Engineer: The target is a PIN domain-containing protein from the TACK group: MVEVHLDTDVLIDLIERKPLNEIISLMERYDFKISAVVFFEFMVGVYRTGRTYLKPLILNYIEVLPITREIADKSAEIEAELMKRGEPIDARNLMIASTAIVREAMLWTNNLKHFQRLKSYGLKLFNSRV

The starting minibinder has 71 residues: HRYSLEELIEMIEDLIEELYEAYEKLKERIERAGDPARKERLERILAKLARDIVDVEEEYEEQVEELARQQ

The predicted pose of the binder on its target:
């Protein structure tokens, strides 16, 4: 089973805009996970709108991965290198990418421009084709 | 917040209906699955759907009780 990490915009699209049967079909082929950063970003929207019923939906379908010391260390290494090049990156996006890198998983995102430059550090991007 | 309690309850009711429909469709797929490995994967997803139904129904009951308190 291929492990695929979702960034926040893809998670929102799947949970809020797709029929449940479509999500189930994808789960037959892919092992979906999210970093704790993605969970945080999604849950801010949930609490702001009062849609707390979405919490069990996330937690029962998708494993939420911690930001471990290894992931934080990898993130710091990459950011320091990017800062040397004058190309710093948003810390949340970097931790999302580093979670996928450390786990040797692909990242599914609609924001390819921000993540494309992390491929040289080992990030694999999921092809959003079915 | 953008949603009223009544709107949230309606959204939850729609989700519960979708969950039950998905649960029954998945059971039919499991019965028709010939490959043991595929069957096992589908059964793990079915268990997640069952957990979802329980959790979402508990949330539903909480929201209905809250609406009753406001009336």
């Amino acid at each position: 089973m291929v492990e695929v990490h979702l960034d926040t915009d893809v998670l929102i699209d799947l949970i809020e805009r797709k029929p449940l049967n479509e999500i189930i079909s994808l789960m037959e082929r892919y092992d979906f996970k999210i970093s704790a950063v993605v969970f945080f970003e999604f849950m801010v929207g949930v609490y702001r709108t009062g849609r707390t019923y979405l919490k069990p939906l996330i937690l029962n379908y998708i494993e939420v991965l911690p930001i471990t010391r290894e992931i934080a260390d990898k993130s710091a290494e990459i950011e320091a290198e990017l800062m040397k090049r004058g190309e710093p990156i948003d810390a949340r996006n970097l931790m999302i990418a580093s979670t996928a890198i450390v786990r040797e998983a692909m990242l599914w995102t609609n924001n390819l421009k921000h993540f494309q430059r992390l491929k040289s550090y080992g990030l694999k991007l999921f092809n959003s084709r079915v | 917040h953008r949603y009223s309690l009544e709107e949230l309850i309606e959204m939850i009711e729609d989700l519960i209906e979708e969950l039950y429909e998905a649960y029954e469709k998945l059971k039919e797929r499991i019965e028709r699955a010939g490959d043991p490995a595929r069957k096992e994967r589908l059964e793990r997803i079915l268990a997640k759907l069952a957990r979802d139904i329980v959790d979402v129904e508990e949330e539903y009951e909480e929201q209905v009780e809250e609406l009753a308190r406001q009336q």

Where do they meet?

Analyst: On a mostly helical surface. The binder's first helix lies against target L20, I24 and Y53, and its second runs from target M27 and E28 across Y61, N60, L57 and P56. Its N-terminal loop reaches target T49 and R51. All structures and binding effects here are computed, not measured.

Engineer: Binder D52, in the second helix, touches target L57 and hydrogen-bonds to N60 and Y61. Does D52H enhance binding?

Analyst: Yes, predicted binding improves greatly, and this mutant becomes the running best. Histidine still touches those residues, keeps the bond to target Y61 though not N60, and reaches P56. Its ring probably suits this largely nonpolar patch better than a carboxylate.

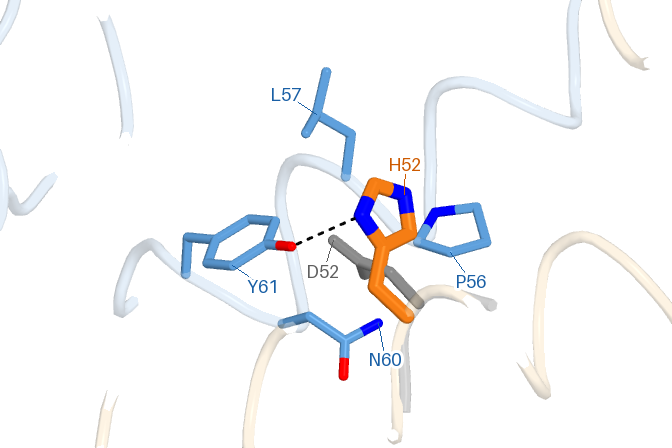
D52H, with the old side chain gray, the new one orange, and target P56, L57, N60 and Y61 blue. Each close-up shows one of several predicted models, with close polar atoms joined by dashes; a bond that most other predictions lack is treated as absent in the text.

Engineer: Binder K25, in the first helix, grazes target N21. Does K25R retain, exceed or fall short of the running best's binding?

Analyst: It retains it in the predictions and is not carried forward. Arginine rests more fully against target N21, apparently to little effect.

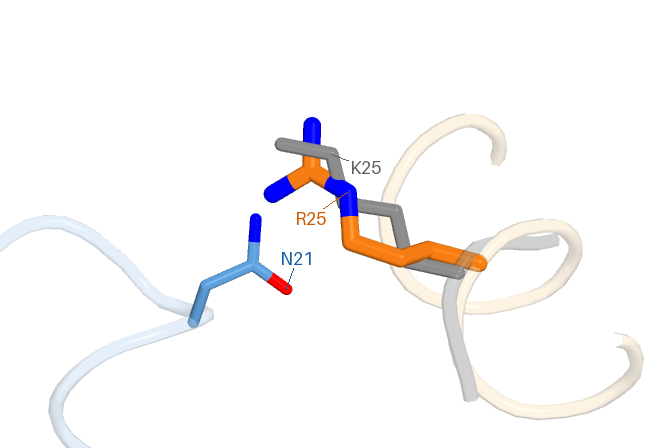
K25R beside target N21.

Engineer: Binder L19 sits against target L20, and binder R41 against target M1. Would I regret ordering L19D+R41K?

Analyst: Probably; predicted binding gets far worse. Lysine adds a hydrogen bond to the backbone of target E28, but aspartate nearly loses L20. A charge beside that leucine is a plausible cause, though the mutations aren't separated.

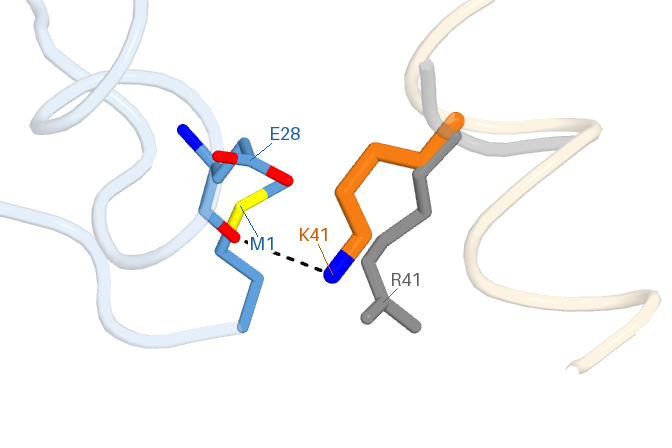
R41K with target M1 and E28.

Engineer: Binder L19 contacts target L20, and binder R38 forms a salt bridge with target E28. Does L19F+R38K sacrifice binding strength?

Analyst: Yes, a great deal of predicted strength. Phenylalanine extends to target L57 and Y61, but the salt bridge goes, as do some second-helix contacts. Crowding by the ring or lysine's shorter reach could be responsible.

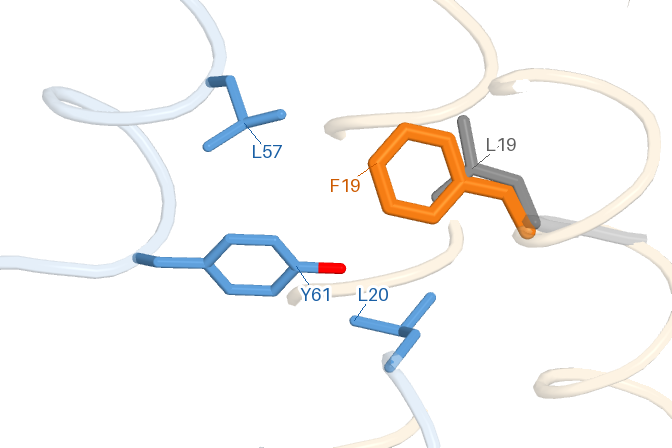
L19F with target L20, L57 and Y61.

Engineer: Binder L42 lies against target E28, and binder H52 against target P56, L57, N60 and Y61. Does L42F+H52Y enhance binding?

Analyst: No, it sharply reduces predicted binding. The mutant can't be placed on the target with confidence, so contacts offer no explanation.

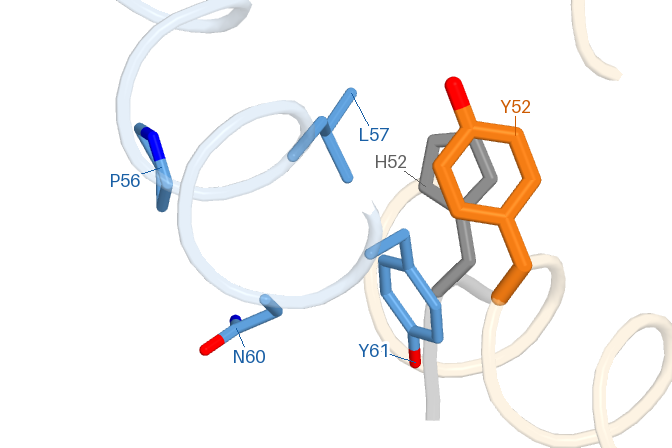
H52Y with target P56, L57, N60 and Y61.

Engineer: Binder M11, in the first helix, touches target Y53; binder I45, in the second, touches target M27 and E28. How does M11Q+I45L compare with the running best?

Analyst: It exceeds it in predicted binding, and both mutations join D52H. Glutamine stays against target Y53 and adds a hydrogen bond to it, while leucine adds contact with target I24 and Y61. The gain may come from the polar bond, leucine's differently branched shape, or both.

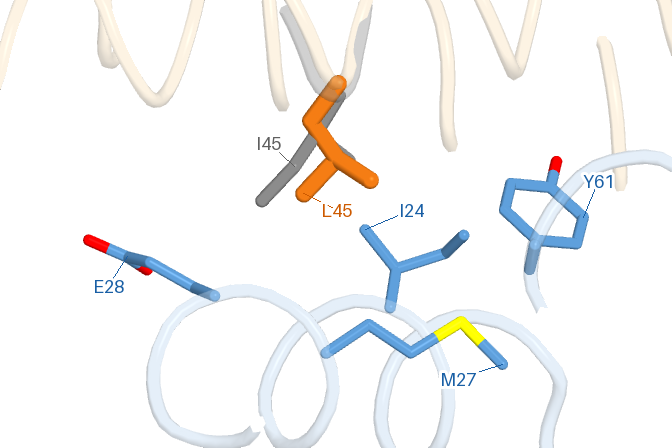
I45L among target I24, M27, E28 and Y61.

Engineer: Binder K48, in the second helix, leans on target Y61. Is K48G something I'd regret ordering?

Analyst: Probably; modelled binding gets worse. Glycine hardly reaches target N60 or Y61, and the binder's loop loses hydrogen bonds to target Y47 and T49. Removing the side chain likely uncovers the Y61 ring and loosens the binder's helix.

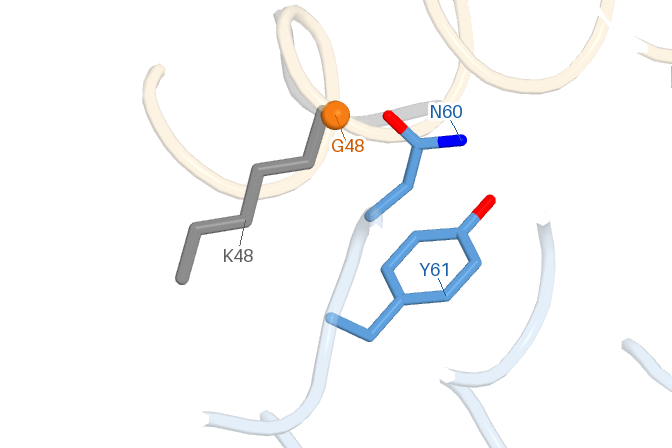
K48G near target N60 and Y61.

Engineer: Binder R38 pairs with the charge of target E28, and binder L42 lies alongside that glutamate. Does R38Q+L42F sacrifice strength?

Analyst: Yes, predicted strength drops. Phenylalanine still touches target E28, but glutamine finds no lasting partner. The missing salt bridge is a likely cost, although the bulkier ring may contribute.

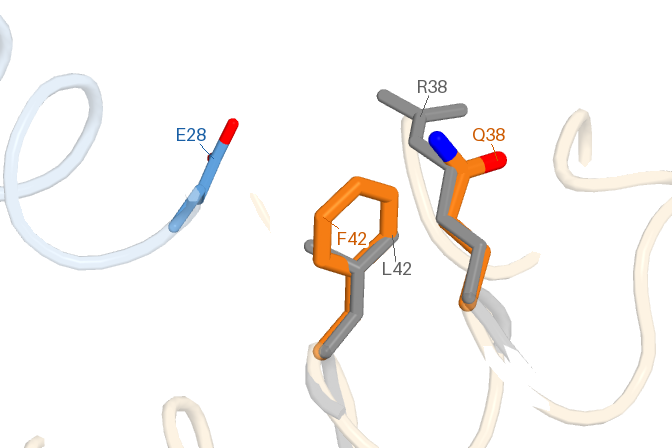
R38Q+L42F around target E28.

Engineer: Binder Q11 hydrogen-bonds to target Y53, while binder E59 touches that tyrosine and bonds to target T52. Does Q11H+E59F enhance binding?

Analyst: No, computed binding is much weaker. Histidine makes no stable contact, phenylalanine keeps only target Y53, and the binder's loop lets go of target Y47 and T49. The lost hydrogen bonds probably matter, but neither mutation can be singled out.

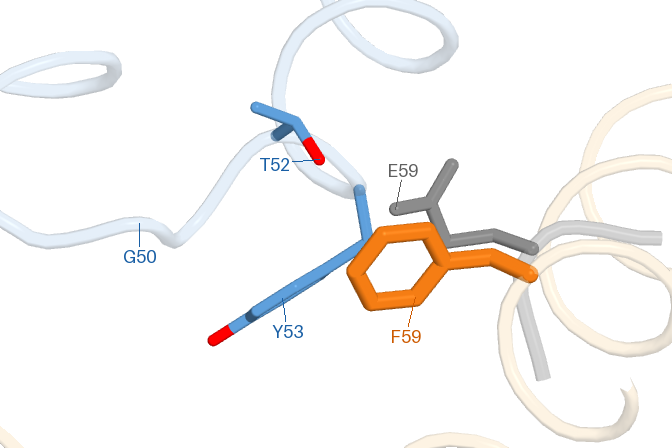
E59F with target G50, T52 and Y53.

Engineer: Binder Y3, in the loop, touches target T49 and R51, bonding backbone to backbone with T49. Binder Q11 bonds to target Y53. Does Y3Q+Q11I retain, exceed or fall short of the running best's binding?

Analyst: It is predicted to fall far short. Isoleucine touches target Y53 without a hydrogen bond, the loop disengages, and binder L8 shifts from target G50 and R51 to Y53. Together, the mutations seem to unseat this end of the binder.

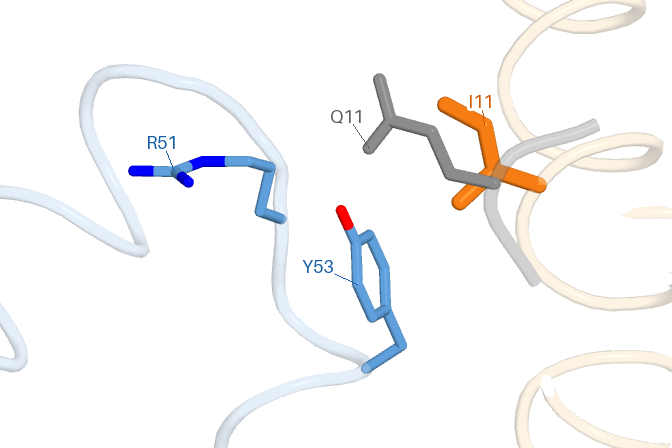
Q11I with target R51 and Y53.

Engineer: Binder R2 hydrogen-bonds to the backbone of target Y47, and binder K48 rests on target Y61. Would I regret ordering R2L+K48T?

Analyst: Probably; expected binding is worse. Leucine trades that bond for contact with target T49, and threonine touches target N60 and Y61. The lost bond or threonine's poorer fit in helices might explain it.

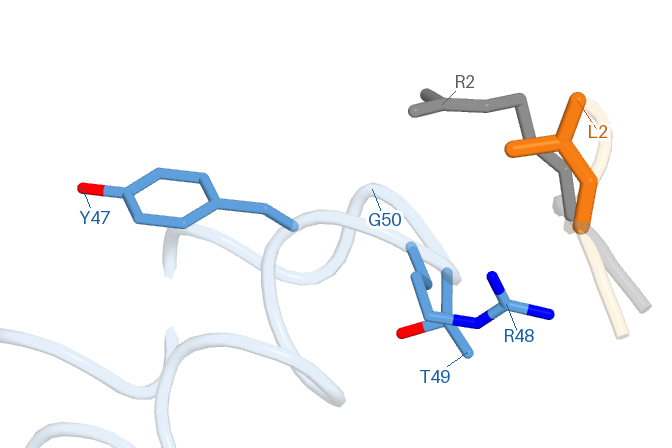
R2L beside target Y47, R48, T49 and G50.

Engineer: Binder L15, in the first helix, meets target Y53. Does L15F sacrifice strength?

Analyst: No, predicted strength is preserved, though the running best stays. Phenylalanine meets the same tyrosine and finds no new partner.

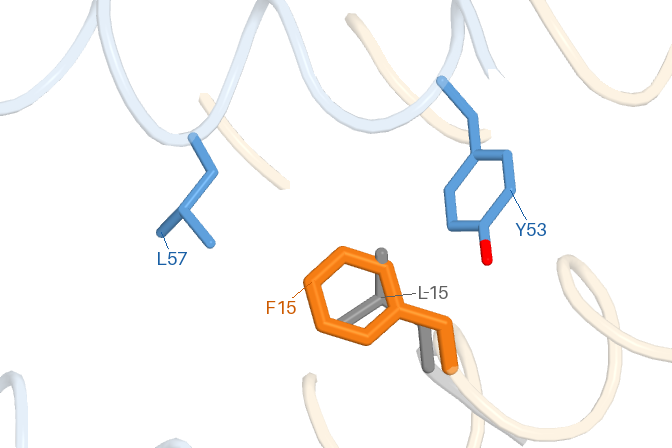
L15F with target Y53 and L57.

Engineer: Binder L19 touches target L20, and binder E59 engages target T52 and Y53. Does L19D+E59A enhance binding?

Analyst: No, it reduces modelled binding. Aspartate only brushes target L20, alanine only brushes Y53, and binder H52 loses target P56 and N60. Thinner packing at both sites is a reasonable explanation.

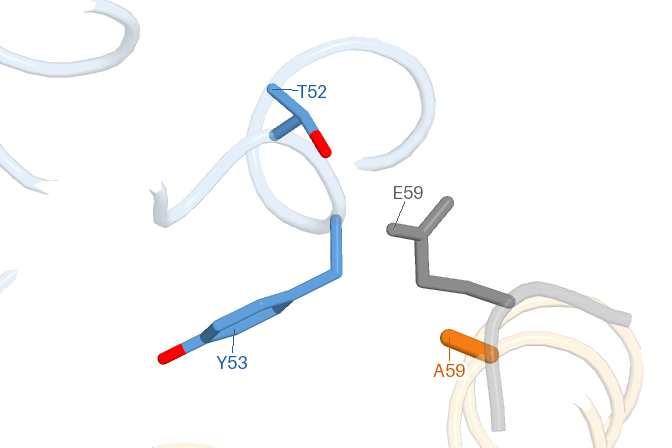
E59A with target T52 and Y53.

Engineer: Binder R29, in the first helix, forms a salt bridge with target E28. Where does R29K stand against the running best?

Analyst: It retains about the same predicted binding and isn't adopted. Lysine keeps the bridge and lies against target E28, suggesting either positive side chain serves.

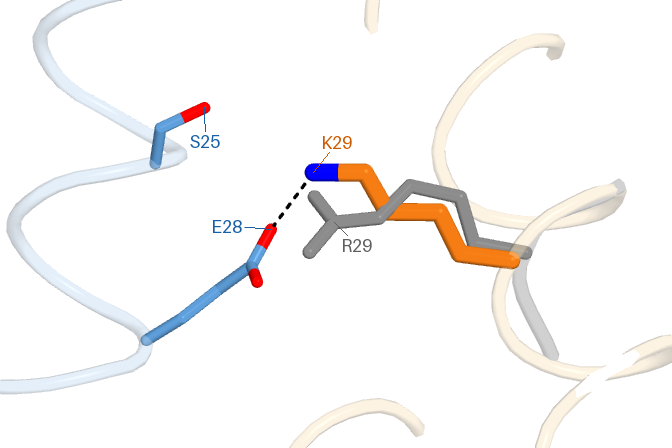
R29K near target S25 and E28.

Engineer: Binder K48 lies on target Y61. Is K48R something I'd regret ordering?

Analyst: Not really; predicted binding is essentially unchanged, so lysine stays. Arginine also lies on target Y61, presumably supplying a similar long hydrocarbon stem.

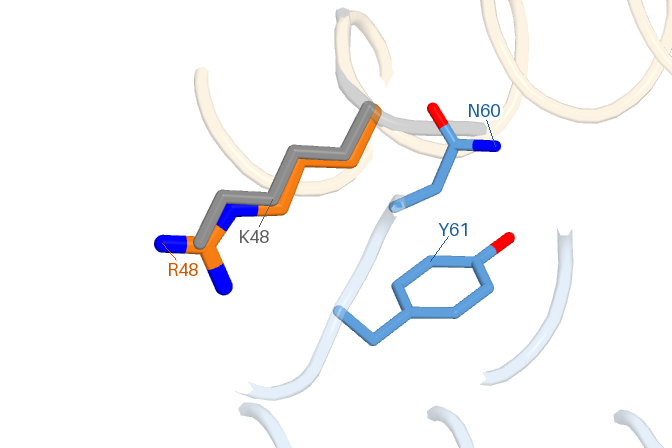
K48R beside target N60 and Y61.

Engineer: Binder L42, in the second helix, flanks target E28. Does L42N sacrifice strength?

Analyst: Yes, computed strength falls. Asparagine keeps the contact and even hydrogen-bonds to target E28, so the local contacts don't explain the loss. Leucine's nonpolar bulk or stronger helix preference may be worth more.

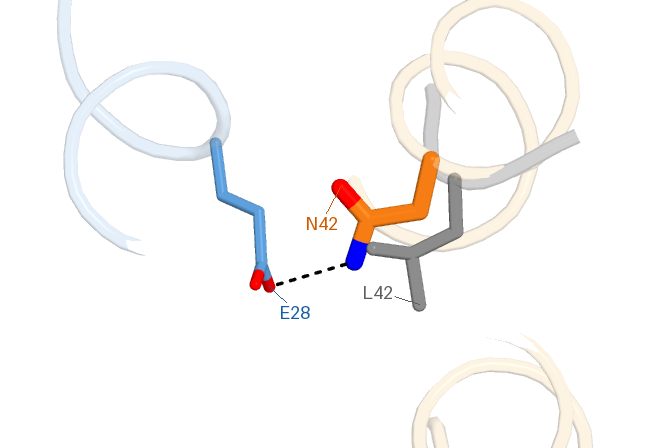
L42N with target E28.

Engineer: In the second helix, binder L49 scarcely reaches target Y61, while binder E59 bonds to target T52 and touches Y53. Does L49Q+E59I enhance binding?

Analyst: Yes, it enhances predicted binding, and both mutations are kept. Binder Q49 hydrogen-bonds to target Y61, while binder H52 stops doing so. Isoleucine gives up target T52 but covers Y53 and P56, and binder V56 also reaches that proline. The rearranged bonding, the nonpolar cover or both could account for the gain.

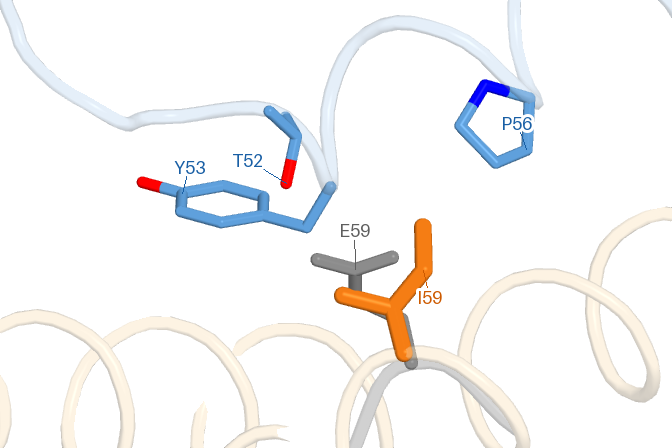
E59I with target T52, Y53 and P56.

Engineer: Which design is best overall?

Analyst: M11Q+I45L+L49Q+D52H+E59I, which has a confidently modelled interface and is predicted to bind far better than the start: HRYSLEELIEQIEDLIEELYEAYEKLKERIERAGDPARKERLERLLAKQARHIVDVEEIYEEQVEELARQQ

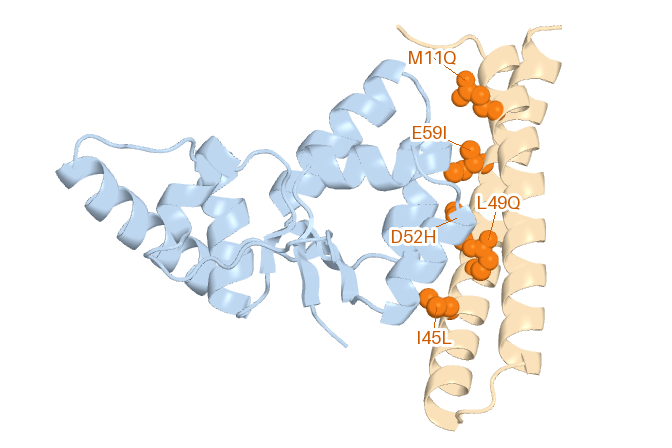
The final complex, with the target pale blue, the binder pale orange, and side chains that differ from the start as orange spheres.

Engineer: What does this target want from a binder?

Analyst: The predictions favor histidine at binder position 52, against target P56, L57 and Y61; this is the only gain traced to a single mutation. They also favor two pairs, binder Q11 with L45 and Q49 with I59. Each combines a glutamine bonding to a target tyrosine with an aliphatic side chain covering nonpolar surface.

Around these, they favor leucine at binder 42, lysine or arginine at 48 over target Y61, and either positive residue at binder 29 near target E28. Keeping binder R2, Y3, L19 and R38 also looks preferable, although that evidence comes from double mutants.

They disfavor glycine at binder 48 and asparagine at 42, along with combinations that put aspartate beside target L20, break binder R38's salt bridge or release the loop. Larger aromatics at binder 15, 19, 42 and 59, or tyrosine at 52, bring no predicted gain in the mutants that carry them.